The target, an IraD/Gp25-like domain-containing protein: MLSGTNRVTGRPLSGLDHLKQSVADILNTPIGSRVIRRTYGSKLPRLIDAPWSPDLRLDVIAATGEALDRWESRIEVTRVATYHAFEDGKAQVMVDVEGNYLPTGEPIKLEGIKIL

The starting design, a 93-residue minibinder: SMSKKEILNKLQELINELTEGVDYHGNGKEEKRLIKQLSKLLKSILSIIDEIADMSEEEYEENAEEMEEKFKEQIKKAKKFKKLWKKFQKKNQ

The two are predicted to dock like this:
């Protein structure tokens, strides 16, 4: 477990919480959308405009791996999976990422990352 | 020759065979490239399915030889991909 279990007010959960936020930010930032670092982000926001299909699932998996390899150095990705879920009456693309958290060497799972 | 229903079923079976259980397992750029190559193959197969499904039975029979040739081409591409994927898996066991 990476985050520690500090339940006091001075929680040092920045490791895992920060990683999940970074991953979500990378995946949900369209490449080219930033003024500075125009290559930052992923292909995912533009890919998911299309209806869900077996080929789109594969494109999402590959694009997720590419973006995280490039922009999130704290995780050594060991598995990327994607699926659809219904939330609030909408089909929602979800991504699960497994990997080794390099600062500690521990395995981690980042599940249920919503692609907006 | 294959009926419209038969060819659609075989094309769907091909998609299912190619995609079953495919995830990214962290093997770097080669694995990502192969997954994207498979995605392109699936797009091609799905396009053929859509073309055939939009035909009436009469239209399909008029074009059956051409559609069967497209199907055979996809089978060849799938066999080639399976060989590449199998080689990749052996290198990364």

The site combines a target helix, from P54 to D69, with strand residues V77 to A81. The binder lays its second helix against the target helix, while its first helix meets P54 and the loop between them reaches the strand. All structures and outcomes here come from computation, and no affinity has been measured. Each variant is built on the best design so far and compared with it.

## Variant 1: T19A

Binder T19, in the first helix, only grazes target P54 and R57. What happens when T19A trims it to a methyl group?

Result: The variant is far less likely to bind, by the model, and has no reliable placement on the target. Such light contacts do not explain so large a loss. The starting design stays.

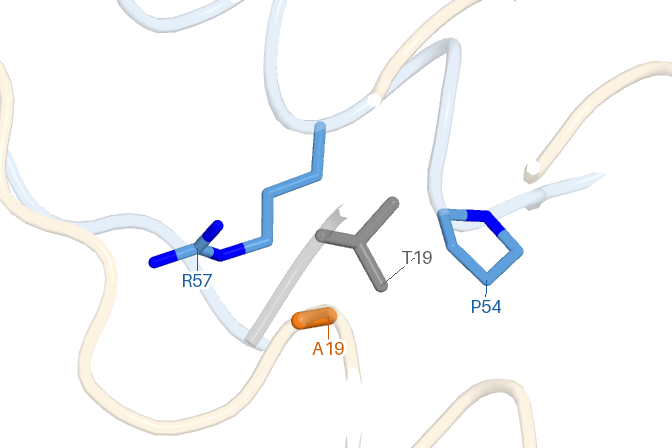
T19A beside target P54 and R57, with the old side chain gray, the new one orange and target residues blue. Throughout, dashed lines are the polar contacts of just the one model drawn; the text goes by what most predictions agree on, which may be fewer bonds.

## Variant 2: K36E and S39N

In the binder's second helix, K36 rests on target A62 and forms a salt bridge with E66, near the target's positive K43. Binder S39 touches target L58 and hydrogen-bonds to D59 and the D55 backbone. How do K36E and S39N fare together?

Result: The predicted effect is strongly negative, with no dependable pose, and neither edit is kept. Glutamate may repel target E66, and asparagine may be too large for serine's place, but their effects cannot be separated.

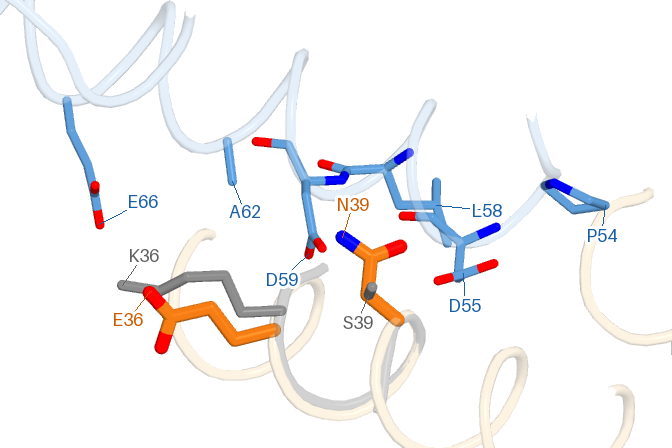
K36E and S39N laid onto the earlier pose, with target D55, L58, D59, A62 and E66.

## Variant 3: H25K

Binder H25, in the loop, brushes target T78 and R79. Does the long, positive side chain of H25K suit this spot?

Result: The edit is predicted to impair binding severely and is dropped. Repulsion from target R79 is plausible, though there is no trustworthy structure to confirm it.

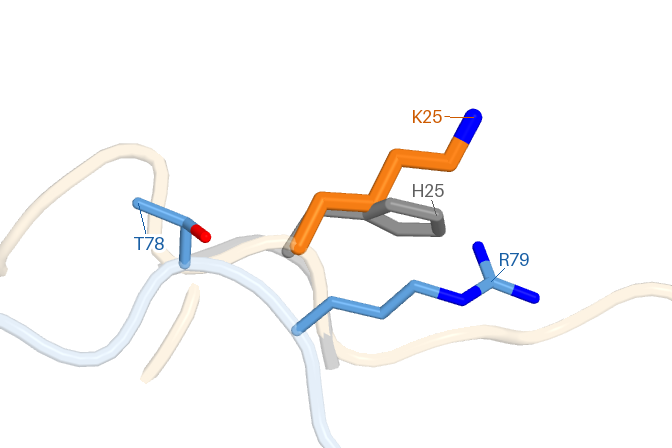
H25K beside target T78 and R79.

## Variant 4: Y24A

Binder loop residue Y24 lies against target I61, G65, V77 and V80, and its backbone hydrogen-bonds to that of V80. What follows when Y24A removes the ring?

Result: The variant is far inferior by the score, and its position on the target is uncertain. Alanine can still offer a backbone hydrogen bond, so the likely loss is the ring's packing between target helix and strand. Y24 stays.

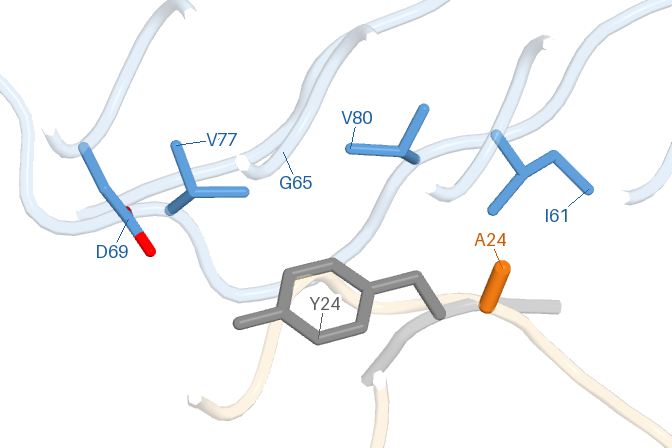
Y24A laid onto the earlier pose, with target I61, G65, V77 and V80.

## Variant 5: Y24H

Can Y24H, with a different aromatic ring, serve in the binder's contact with target I61, G65, V77 and V80?

Result: The edit is predicted to destabilize the complex greatly, leaving no convincing pose. Histidine is smaller and more polar, and probably covers this nonpolar patch poorly. Tyrosine is retained.

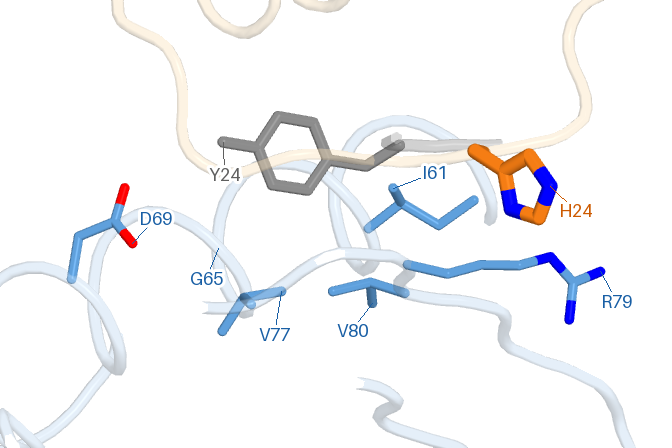
Y24H laid onto the earlier pose, with target I61, G65, V77, R79 and V80.

## Variant 6: K36R and L38F

Binder K36 meets target A62 and E66, while binder L38, on the same helix, leans on target L58. K36R preserves the charge, and L38F enlarges a nonpolar side chain. What is their joint effect?

Result: Binding is much less likely, by the model, and both edits are discarded. No reliable pose emerges. Either larger side chain might disturb the fit despite its similar chemistry.

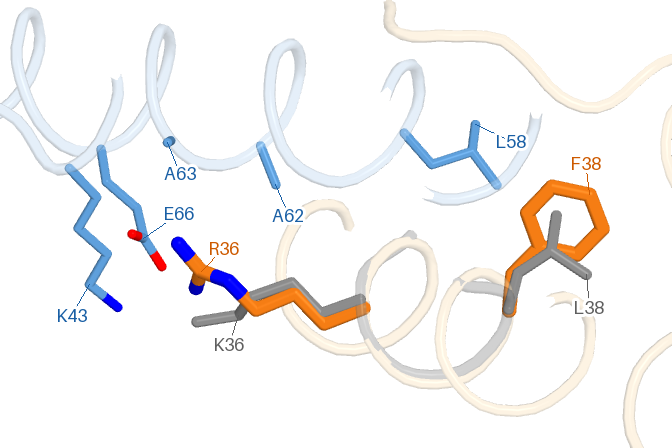
K36R and L38F laid onto the earlier pose, with target K43, L58, A62 and E66.

## Variant 7: G26Q and L42Y

Binder G26, in the loop, skims target V77 and T78. Binder L42, in the second helix, sits against target P54, D55 and L58. What does the added bulk of G26Q and L42Y do?

Result: The pair is predicted to impair binding greatly, gives no settled arrangement and is set aside. Glutamine could restrict the loop's shape, or tyrosine could crowd the target helix.

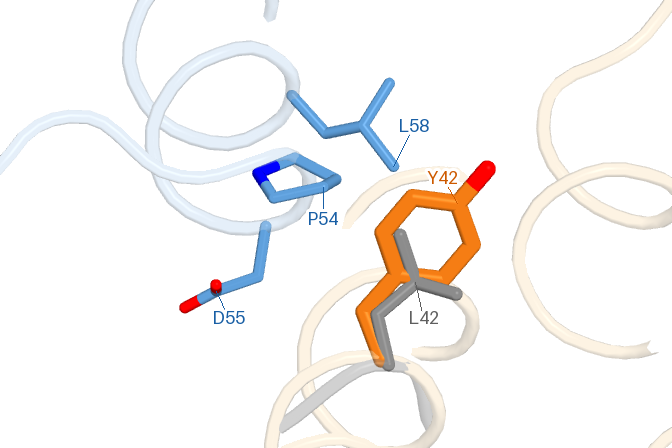
L42Y laid onto the earlier pose, with target P54, D55 and L58.

## Variant 8: I35M

Binder I35, in the second helix, makes a nonpolar contact with target L58. How does the longer, unbranched side chain of I35M compare?

Result: By the score it is far inferior, and the binder cannot be placed with confidence. Flexible methionine may reproduce isoleucine's compact fit poorly. I35 remains.

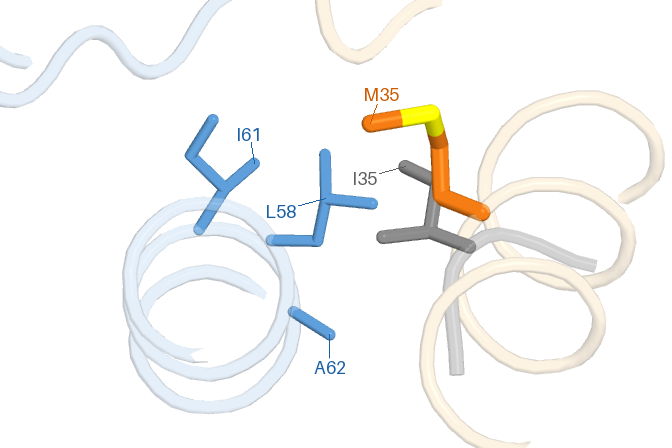
I35M beside target L58, I61 and A62.

## Variant 9: K36N and L38E

K36N shortens and neutralizes the binder residue facing target A62 and E66, and L38E makes the one beside target L58 acidic. Which way does the prediction move?

Result: The predicted effect is sharply negative, with no credible pose, so neither edit continues. Losing the salt bridge and setting a charge against leucine could each contribute.

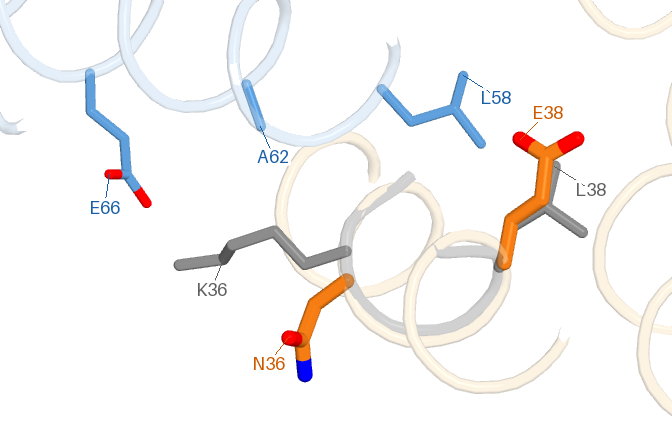
K36N and L38E laid onto the earlier pose, with target L58, A62 and E66.

## Variant 10: I35V

I35V keeps the branching of binder I35 but removes one carbon. How does that suit the contact with target L58?

Result: The variant is much less likely to bind, by the model, and lacks a dependable pose. Together with I35M, this suggests that both reach and shape matter here. Isoleucine stays.

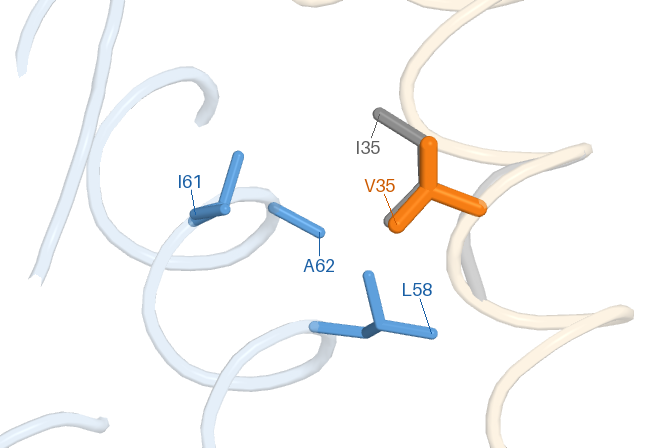
I35V laid onto the earlier pose, with target L58, I61 and A62.

## Variant 11: K36R and L38R

Binder K36 pairs with target E66, and binder L38 touches target L58. What happens when K36R and L38R present arginines to this acid-rich helix?

Result: The edits are predicted to destabilize the complex severely and are dropped, with no clear placement to inspect. Arginine may be a poor partner for target L58, but K36R, shared with variant 6, could also be responsible.

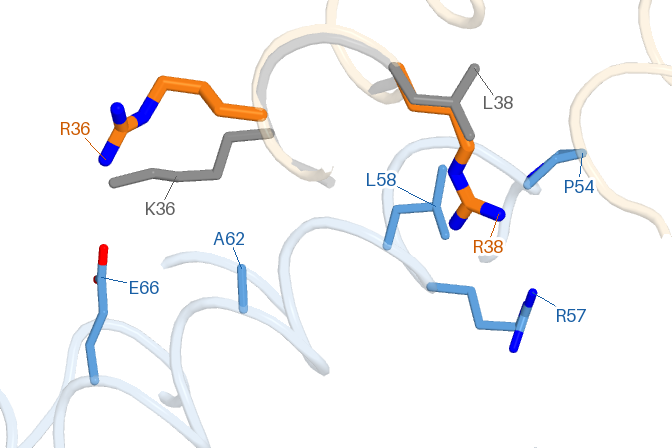
K36R and L38R laid onto the earlier pose, with target R57, L58, A62 and E66.

## Variant 12: K43N

The binder's K43, in the second helix, lies along target D55 and forms a salt bridge with D59. How does the shorter, neutral K43N fare?

Result: It is predicted to impair binding heavily, and the pose becomes uncertain. Asparagine probably lacks the reach and charge these aspartates favor. The starting design is still the best design so far.

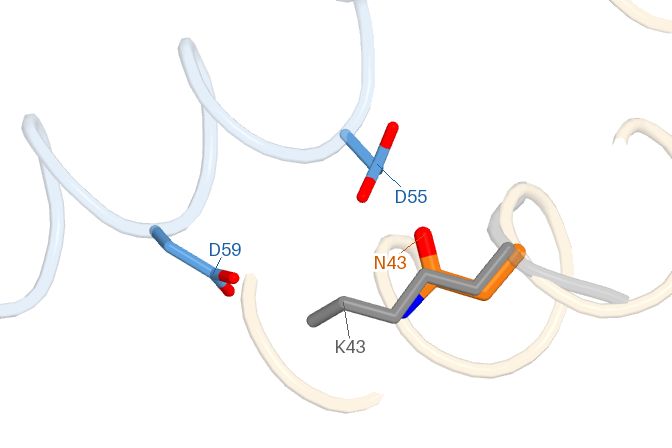
K43N laid onto the earlier pose, with target D55 and D59.

## Variant 13: D23E

Binder D23, in the loop, forms salt bridges with target R57 and R79 and touches A81. What changes when D23E carries the same charge one carbon farther out?

Result: The edit is predicted to improve binding and is carried forward. Binder E23 keeps the contacts with target R79 and A81 but loses the bridge to R57, which gains a backbone hydrogen bond with binder T19. The extra length may let the loop settle more comfortably.

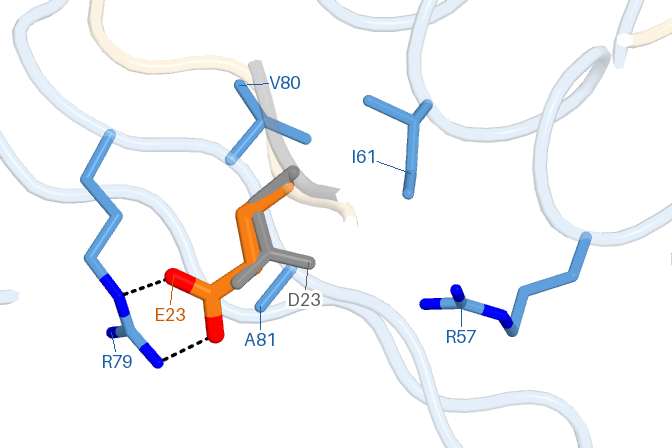
D23E beside target R57, R79 and A81.

## Variant 14: T19A and A53E

Binder T19 now has a backbone hydrogen bond to target R57, while binder A53, in the second helix, has no lasting target contact. What do T19A and A53E do to the design carrying E23?

Result: The variant is superior by the score, and both edits are kept. A19 retains the hydrogen bond, and E53 makes no consistent target contact, so the contacts do not explain the gain. Since T19A alone fares badly in the starting design, its effect may depend on E23, or A53E may compensate for it.

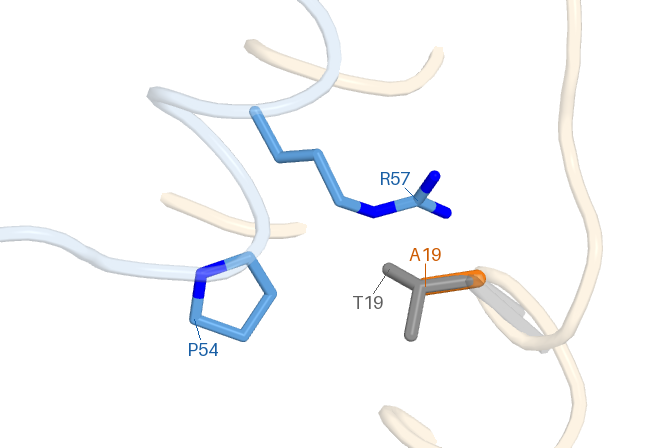
T19A beside target P54 and R57.

## Variant 15: V22I

Binder V22, in the loop, has a backbone hydrogen bond to target R57 and nestles against L58. What comes of adding a carbon with V22I?

Result: Binding becomes far less likely, by the model, with no reliable pose. The space beside target L58 may be too tight for isoleucine, and valine stays.

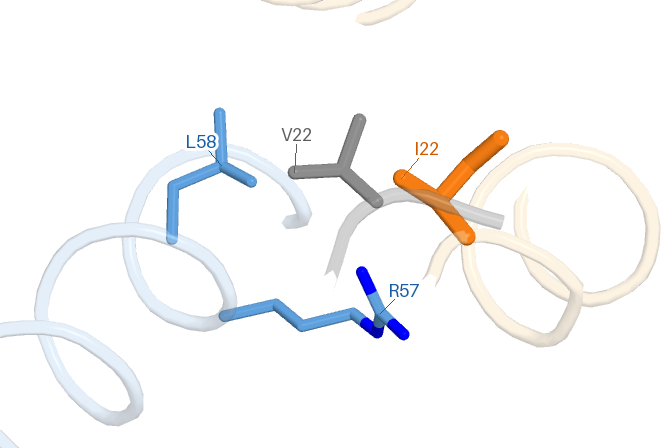
V22I beside target R57 and L58.

## Variant 16: K32M and L42Y

Binder K32, in the second helix, lies over target G65 and E66 and forms a salt bridge with D69. Binder L42 meets target P54, D55 and L58. How do the uncharged K32M and aromatic L42Y fare together?

Result: Their predicted effect is strongly negative, the placement is unresolved, and neither is kept. L42Y also appears in variant 7, which casts suspicion on tyrosine, though neither variant isolates it.

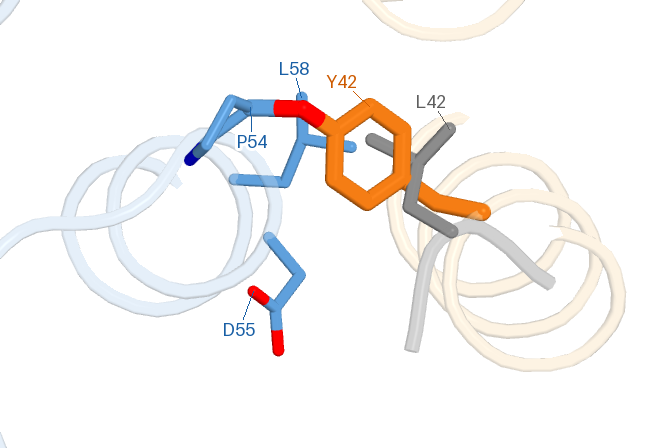
L42Y beside target P54, D55 and L58.

## Variant 17: K32L

K32L puts a branched, nonpolar side chain where binder K32 covers target G65 and E66 and pairs with D69. What does this exchange do?

Result: It is predicted to stabilize the complex and joins the best design so far. Binder L32 gives up the salt bridge but touches target A62 as well as G65 and E66, and binder Y24 gains a hydrogen bond to target D69. Broader packing and a new partner for D69 probably outweigh the lost charge pair.

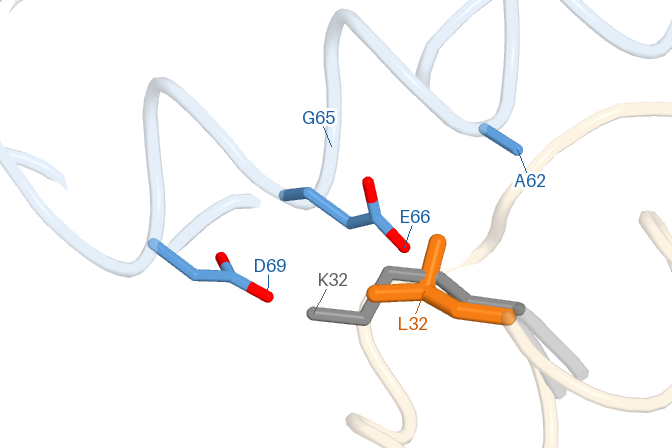
K32L beside target A62, G65, E66 and D69.

## Variant 18: G26M and S39V

Binder G26 lightly contacts target V77 and T78. Binder S39 touches target L58 and hydrogen-bonds to D59 and the D55 backbone. What happens when G26M and S39V add nonpolar bulk at both places?

Result: The variant is far inferior by the score, has no convincing pose and is discarded. Valine cannot make serine's side-chain hydrogen bonds, and methionine may strain the loop; either could account for the loss.

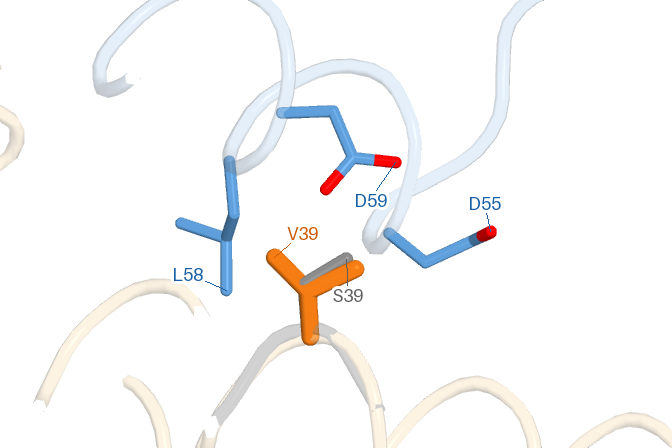
S39V laid onto the earlier pose, with target D55, L58 and D59.

## The overall best design

The best design is variant 17, which carries T19A, D23E, K32L and A53E and is far more likely to bind, by the model, than the starting design.

Its sequence: SMSKKEILNKLQELINELAEGVEYHGNGKEELRLIKQLSKLLKSILSIIDEIEDMSEEEYEENAEEMEEKFKEQIKKAKKFKKLWKKFQKKNQ

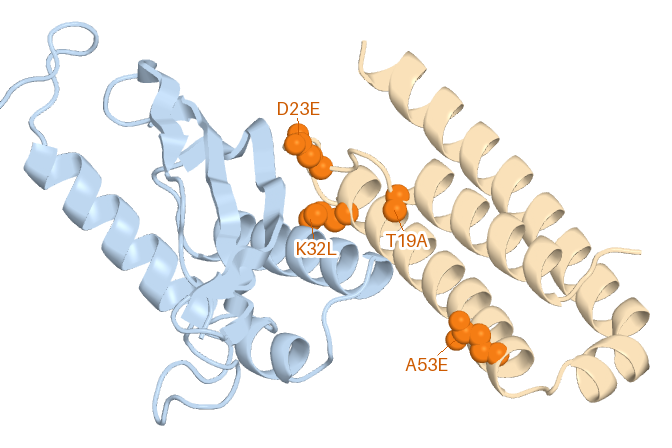
The whole final complex, with the target pale blue, the binder pale orange and side chains that differ from the start as orange spheres.

## What this target wants from a binder

The predictions favor a closely fitted nonpolar cluster around target L58, made by binder V22, I35, L38 and L42, with binder I15 against target P54. Beside it, the target's acidic residues are met by a small hydrogen-bonding side chain and by lysines: binder S39 and K43 engage target D55 and D59, and binder K36 pairs with target E66. Binder positions 36, 38, 39 and 42 change only in paired edits, so their individual preferences are less certain. At binder position 32, leucine packed over target A62 and G65 is favored over a salt-bridging lysine.

In the binder's loop, the predictions favor glutamate at 23, paired with target R79, and tyrosine at 24, which spans helix and strand and hydrogen-bonds to target D69 and the V80 backbone. Keeping binder H25, and more tentatively G26, also looks prudent despite their light contacts.

On the binder, the predictions argue against shrinking Y24, replacing K43 with a short neutral residue, or putting lysine at 25. They also disfavor even small changes of shape at V22 and I35, where being nonpolar is not enough to suit target L58.